# Tuning a minibinder against a plant glutathione transferase

The target is a glutathione transferase from the mustard family, Brassicaceae. The site is a mostly helical surface, met by a three-helix minibinder of 65 residues. All structures and outcomes here come from comparing computed models, not from measurement.

Target: MQWFPALRVAAITKSEDAKAKAMEEVEEGLLQLEDAFVSISKGKPFFGGEVIGFMDICFGSFVVLLKAREKFKAEKLIDESKTPSLCKWADRFLSDETVKNVAPEVEKVAEFLQELEVRAQSAASRS

Starting binder: MSFIEVLEELLEIAKESNNEPAVALLSFIIKFYKKASKKGKVKFSDDEKESQKFVYKFFLRILNL

Here is the predicted structure of the unmutated complex.
Amino acid sequence: MQWFPALRVAAITKSEDAKAKAMEEVEEGLLQLEDAFVSISKGKPFFGGEVIGFMDICFGSFVVLLKAREKFKAEKLIDESKTPSLCKWADRFLSDETVKNVAPEVEKVAEFLQELEVRAQSAASRS
Amino acid sequence: MSFIEVLEELLEIAKESNNEPAVALLSFIIKFYKKASKKGKVKFSDDEKESQKFVYKFFLRILNL
């Protein structure tokens, strides 16, 4: 499953078919993460159980990037109707006091994502 | 092997593959992890090896490493 590269394809492609295929890969990846959360958390608030652990930090860092993308691309990536447990977990993670103190501002995250997009376009235009 | 070392190994693989988007993403995650660890409110102990394997395989797959 290559859904992080697929997010970049969906952001820059002009082909409607390629965009739709890329978004399907993103959805499949998020569904896999939903299943992992349900299985690992066993009804607890976090991957780490009652408190934030290693997996919450790793996947939550990724959620920060996804949420910034949703805002700036007007996309719905983390969809409660498809991944309800993951959506609720993401809200809990982003509301955590430690996370709020270390997470970068949305505008800075958006600048980071735009830089990645520019680098990808530059590499693709090399010929 | 510690959790940070798992992330740093993935970063080295991404660098060796010249995968600039993966390098940037993993660097972002490592920075976030280090800041969160300094707050001392994150628990990093139980089931460490299984959690490390899951994270390692997950990022290898999603970053195409």

Each round mutates the parent, the best binder so far, and is compared with it.

## Round 1: S51F and R61W

In helix 3, binder Ser51 rests on target Met55, while Arg61 grazes target Gln2 and Gln32. Do S51F and R61W favour or disfavour complex formation?

Prediction: Strongly disfavoured. The variant cannot be placed reliably. The larger side chains may crowd the interface, but neither mutation is tested alone.

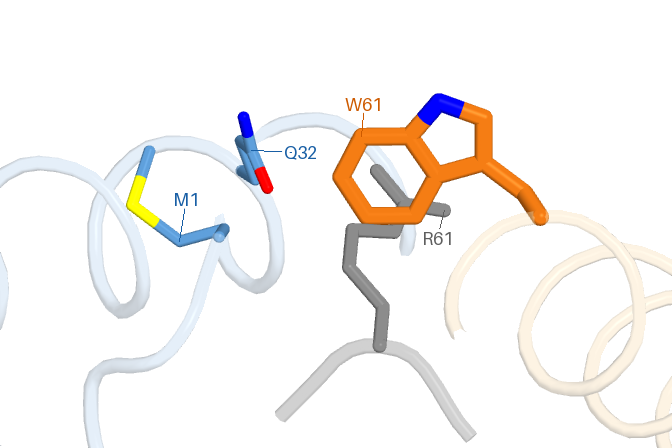
R61W overlaid on the parent's pose, with the old side chain gray, the new one orange, and target Met1 and Gln32 blue. Each close-up shows one of several predicted models, with close polar atoms joined by dashes; the discussion ignores those that don't recur across predictions.

## Round 2: L63I

Binder Leu63, ending helix 3, contacts target Phe4. Is the L63I variant a weaker or stronger partner?

Prediction: Weaker, it appears. Ile63 finds no lasting contact, perhaps because branching nearer the backbone alters its reach.

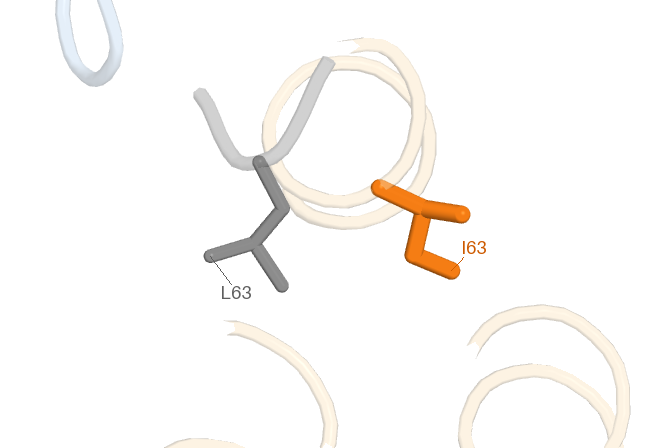
L63I, with the parent overlaid on the new pose and no target residue close enough to draw.

## Round 3: F3N

Binder Phe3, in helix 1, leans on target Phe54. Does F3N cost us any binding?

Prediction: No, it gains binding, and F3N carries forward. The smaller, polar Asn3 meets the same ring, so the contacts leave the gain unexplained.

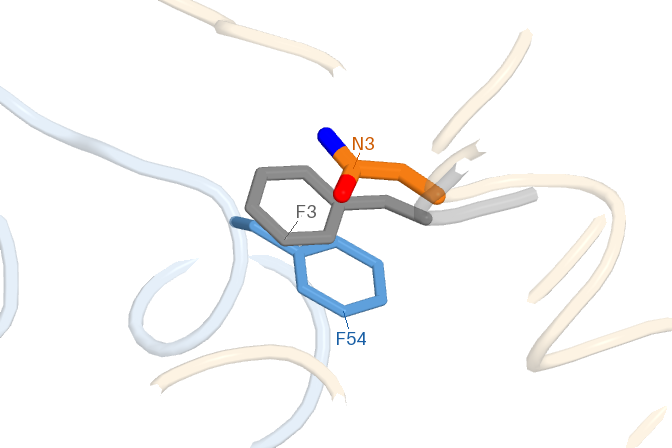
F3N beside target Phe54.

## Round 4: Q52A

Binder Gln52, in helix 3, also touches target Phe54. Would switching to Q52A improve our hit?

Prediction: No, a large setback. Ala52 loses that contact, the binder shifts, and helix 2 leaves target Phe112. Glutamine's length may help brace the pose.

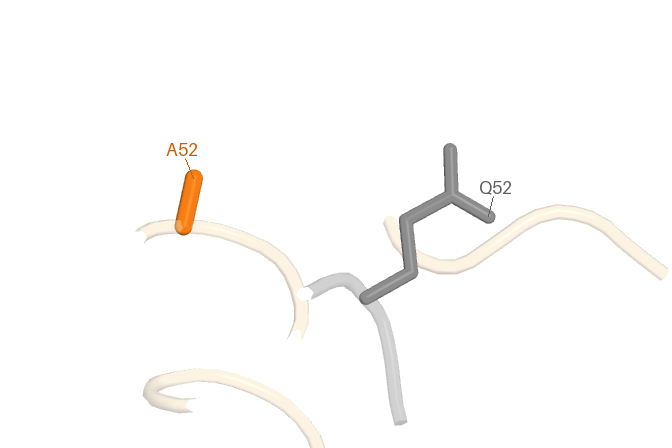
Q52A, with the parent overlaid on the new pose and no target residue within drawing range.

## Round 5: E20G

Binder Glu20, in helix 2, brushes target Arg119. Is E20G tolerated without loss of affinity?

Prediction: Yes, with affinity about unchanged. Gly20 has no stable contact, suggesting that the charge contributes little in this parent.

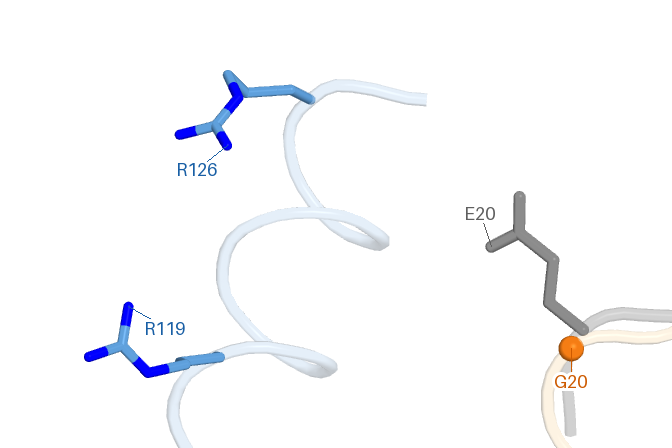
E20G near target Arg119 and Arg126.

## Round 6: V42L

Binder Val42, in a loop, sits against target Ile52 and Thr98. Does V42L favour or disfavour complex formation?

Prediction: Neither, to any clear degree. Leu42 keeps both partners, so there seems to be room for its extra carbon.

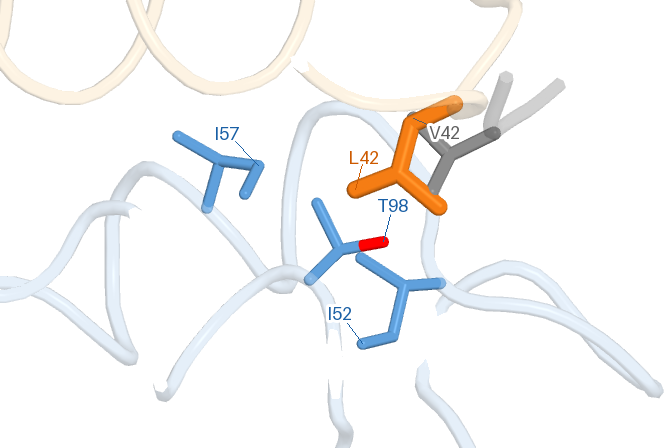
V42L with target Ile52, Ile57 and Thr98.

## Round 7: I62L

Binder Ile62, in helix 3, meets target Trp3 and Phe62. Does I62L make a weaker or stronger partner?

Prediction: Apparently neither. Leu62 reaches both rings, which seem to accept either hydrophobic shape.

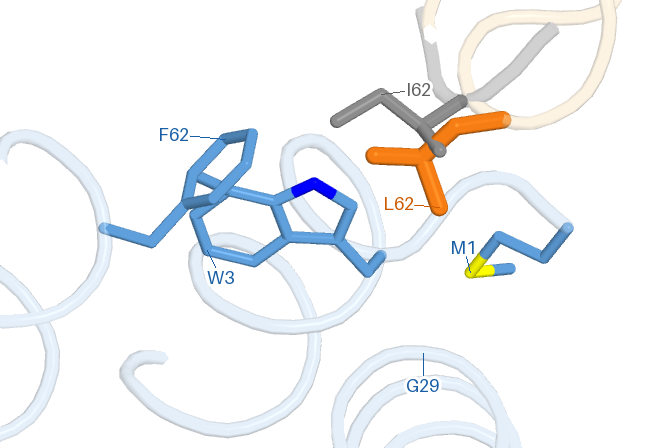
I62L with target Met1, Trp3, Gly29 and Phe62.

## Round 8: A36G

Binder Ala36, in helix 2, skims target Ile57, Thr98 and Val102. Does A36G cost us binding?

Prediction: Yes, binding weakens. Gly36 retains only a faint touch on target Val102. Glycine's flexibility may loosen the helix.

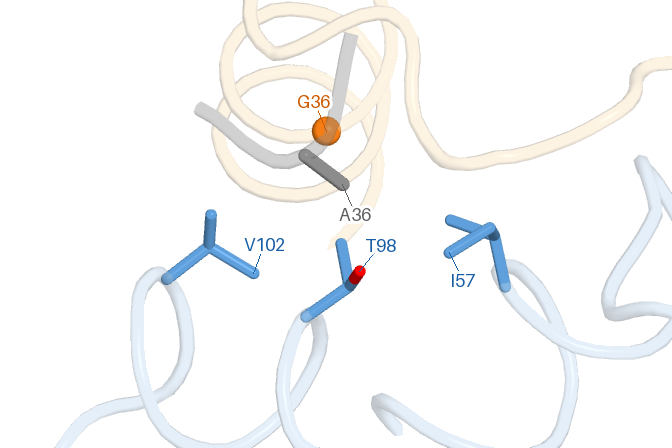
A36G facing target Ile57, Thr98 and Val102.

## Round 9: I29V

Binder Ile29, midway along helix 2, contacts target Ser61. Would adopting I29V improve our hit?

Prediction: No, it's a lateral change. Val29 touches target Cys58 and Ser61, apparently preserving enough nonpolar packing.

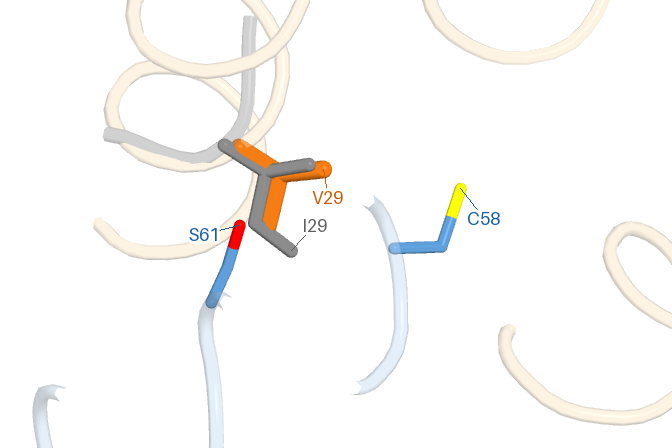
I29V beside target Cys58 and Ser61.

## Round 10: F28N

Binder Phe28, in helix 2, nestles among target Ser61, Leu65, Pro104 and Phe112. Is F28N tolerated without loss of affinity?

Prediction: Yes, affinity even improves, and F28N joins the parent. Asn28 only grazes target Ser61, but the binder shifts, bringing its Leu25, Ile29 and Phe32 against target Ser61, Cys58 and Val99, respectively. Removing the rigid ring may let the helix settle better.

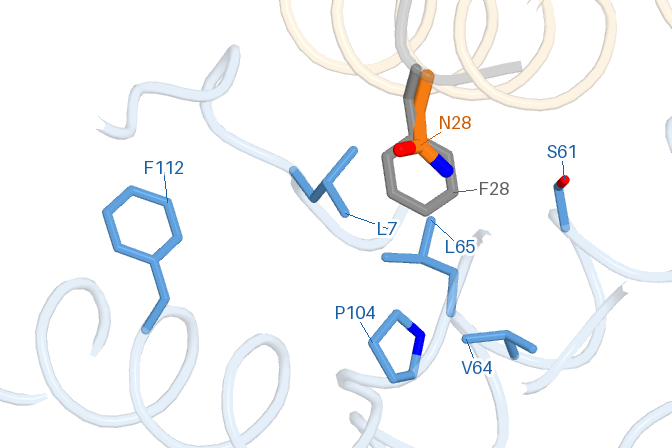
F28N amid target Ser61, Leu65, Pro104 and Phe112.

## Round 11: I29E

Binder Ile29 now lies against target Cys58 and Ser61. Does I29E favour or disfavour complex formation?

Prediction: Strongly disfavoured. Glu29 still touches target Cys58 and hydrogen-bonds to Ser61, but that probably cannot repay the cost of burying a charge.

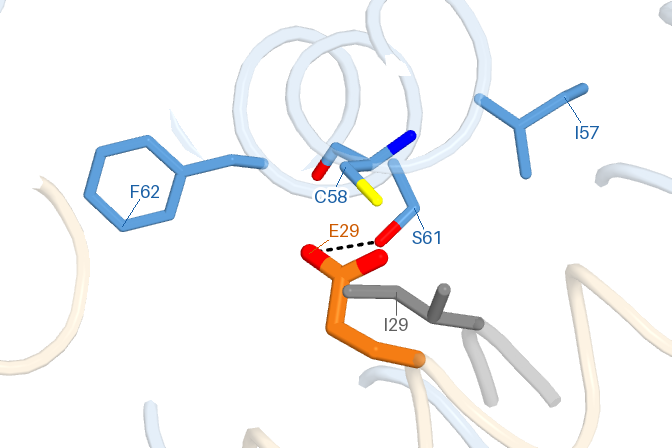
I29E with target Ile57, Cys58, Ser61 and Phe62.

## Round 12: V55W

Binder Val55, in helix 3, fits against target Phe54, Cys58 and Phe59. Is the V55W variant a weaker or stronger partner?

Prediction: Much weaker, it appears. Trp55 trades target Cys58 for Met55, the pose moves, and binder Phe44 loses target Gly53 and Ile57. Tryptophan is probably too bulky here.

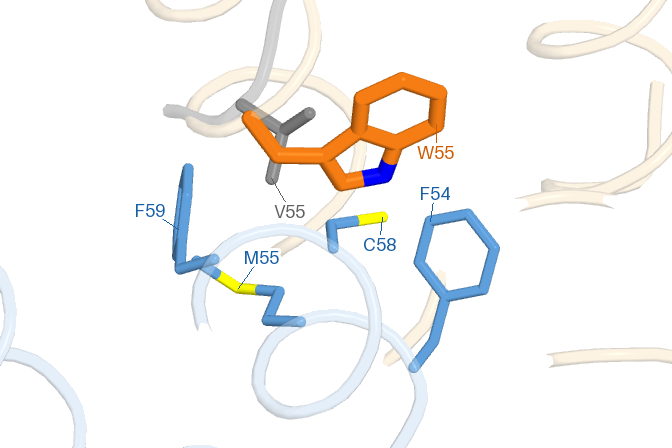
V55W against target Phe54, Met55, Cys58 and Phe59.

## Round 13: Y33M

Binder Tyr33, in helix 2, rests on target Phe54. Does Y33M cost us anything?

Prediction: No cost; binding holds. Met33 keeps that contact and adds target Ile57, suggesting that a flexible hydrophobic chain can replace the ring.

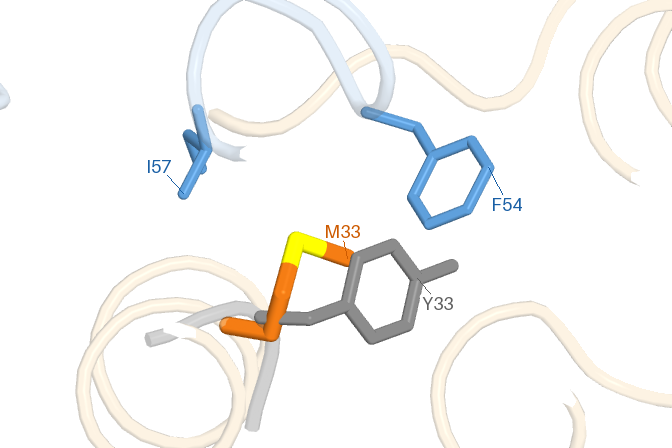
Y33M beside target Phe54 and Ile57.

## Round 14: A24F and N28M

In helix 2, binder Ala24 lacks a consistent partner, and Asn28 just reaches target Ser61. Would A24F with N28M improve our hit?

Prediction: Yes, an improvement, and both carry forward. Phe24 meets target Leu65, Val109 and Phe112, while Met28 meets target Ser61 and Pro104. Binder Glu20 also gains target Leu116 and a salt bridge to target Arg119. Broader hydrophobic coverage probably helps, though neither mutation can be credited alone.

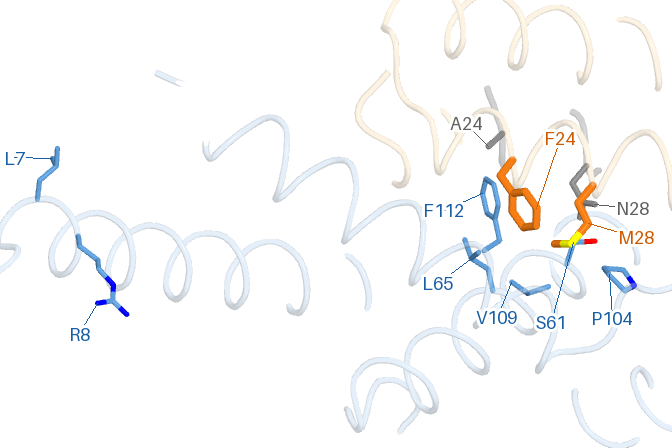
A24F and N28M with target Ser61, Leu65, Pro104, Val109 and Phe112.

## Round 15: I29V and F54I

Binder Ile29 touches target Cys58 and Ser61. The binder's own Phe54, in helix 3, spans target Gln32, Leu33, Ala36, Met55 and Phe59. Are I29V and F54I tolerated together?

Prediction: No, affinity falls sharply. Val29 keeps its partners, but Ile54 holds only target Met55. Since I29V is neutral in an earlier parent, the missing ring is the likelier cause.

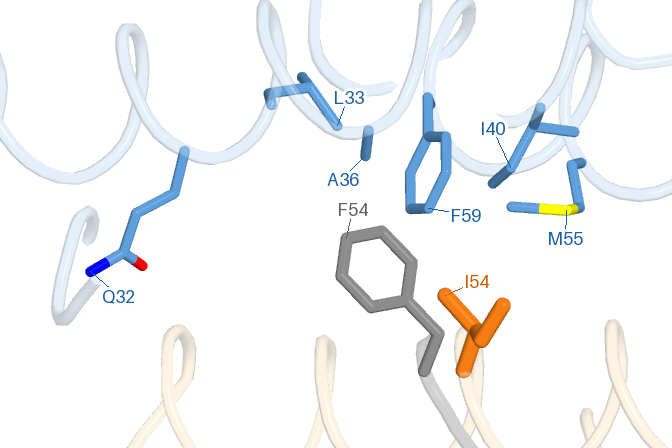
F54I with target Gln32, Leu33, Ala36, Met55 and Phe59.

## Round 16: F58I

One turn along helix 3, binder Phe58 covers target Gly29, Leu33, Phe59 and Phe62. Does F58I favour or disfavour complex formation?

Prediction: Strongly disfavoured. Ile58 retains only target Phe59, and binder Phe54 loses target Gln32 and Leu33. The two binder rings seem to pack as a unit that isoleucine is too short to support.

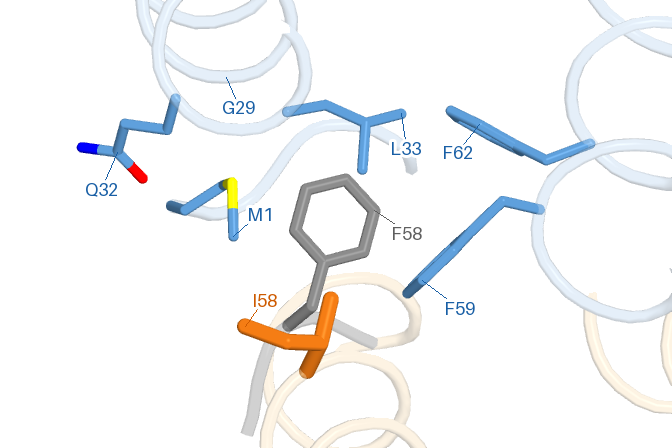
F58I with target Gly29, Leu33, Phe59 and Phe62.

## Round 17: I29A and I62L

Binder Ile29 contacts target Cys58 and Ser61, while binder Ile62 contacts target Phe62. Do I29A and I62L make a weaker or stronger partner?

Prediction: Much weaker, it appears. Ala29 is left with a backbone hydrogen bond to target Ser61, while Leu62 touches target Trp3, Phe4 and Phe62. I62L alone is neutral in an earlier parent, so lost packing at binder position 29 is the likelier, though unproven, cause.

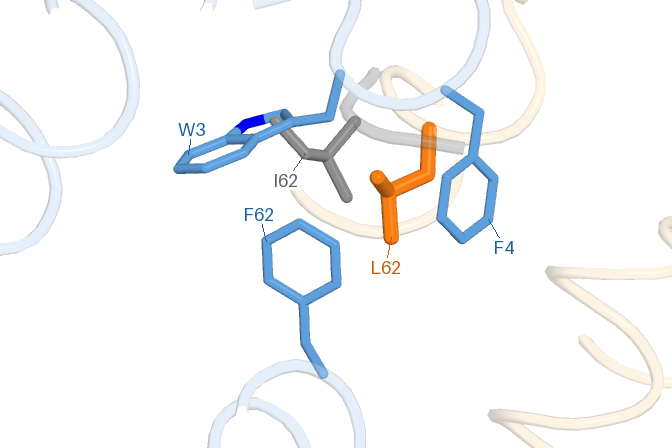
I62L near target Trp3, Phe4 and Phe62, with the parent overlaid on the new pose.

## What this target wants

The best design is that of round 14, predicted to be far better than the start. Its net mutations are F3N, A24F and F28M, the last by way of asparagine.

Final binder: MSNIEVLEELLEIAKESNNEPAVFLLSMIIKFYKKASKKGKVKFSDDEKESQKFVYKFFLRILNL

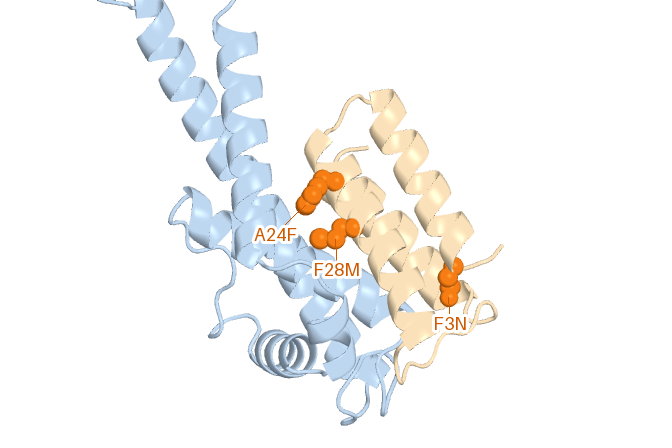
The final complex, with the target pale blue, the binder pale orange, and side chains that differ from the start as orange spheres.

The predictions favour a largely hydrophobic face with carefully sized side chains. On binder helix 3, that means aromatic rings at 54 and 58 over target Leu33 and Phe59, a compact valine at 55, and keeping Gln52 and Leu63.

On helix 2, they favour isoleucine or valine at 29, facing target Cys58 and Ser61, and Phe24 paired with flexible Met28 over the patch around target Leu65 and Pro104. In helix 1, asparagine beats phenylalanine at 3. Binder positions 33, 42 and 62 accept the hydrophobic swaps tried.

The models argue against a negative charge at binder position 29, and probably alanine there too, as well as glycine at 36, tryptophan at 55, and enlarging 51 and 61 together.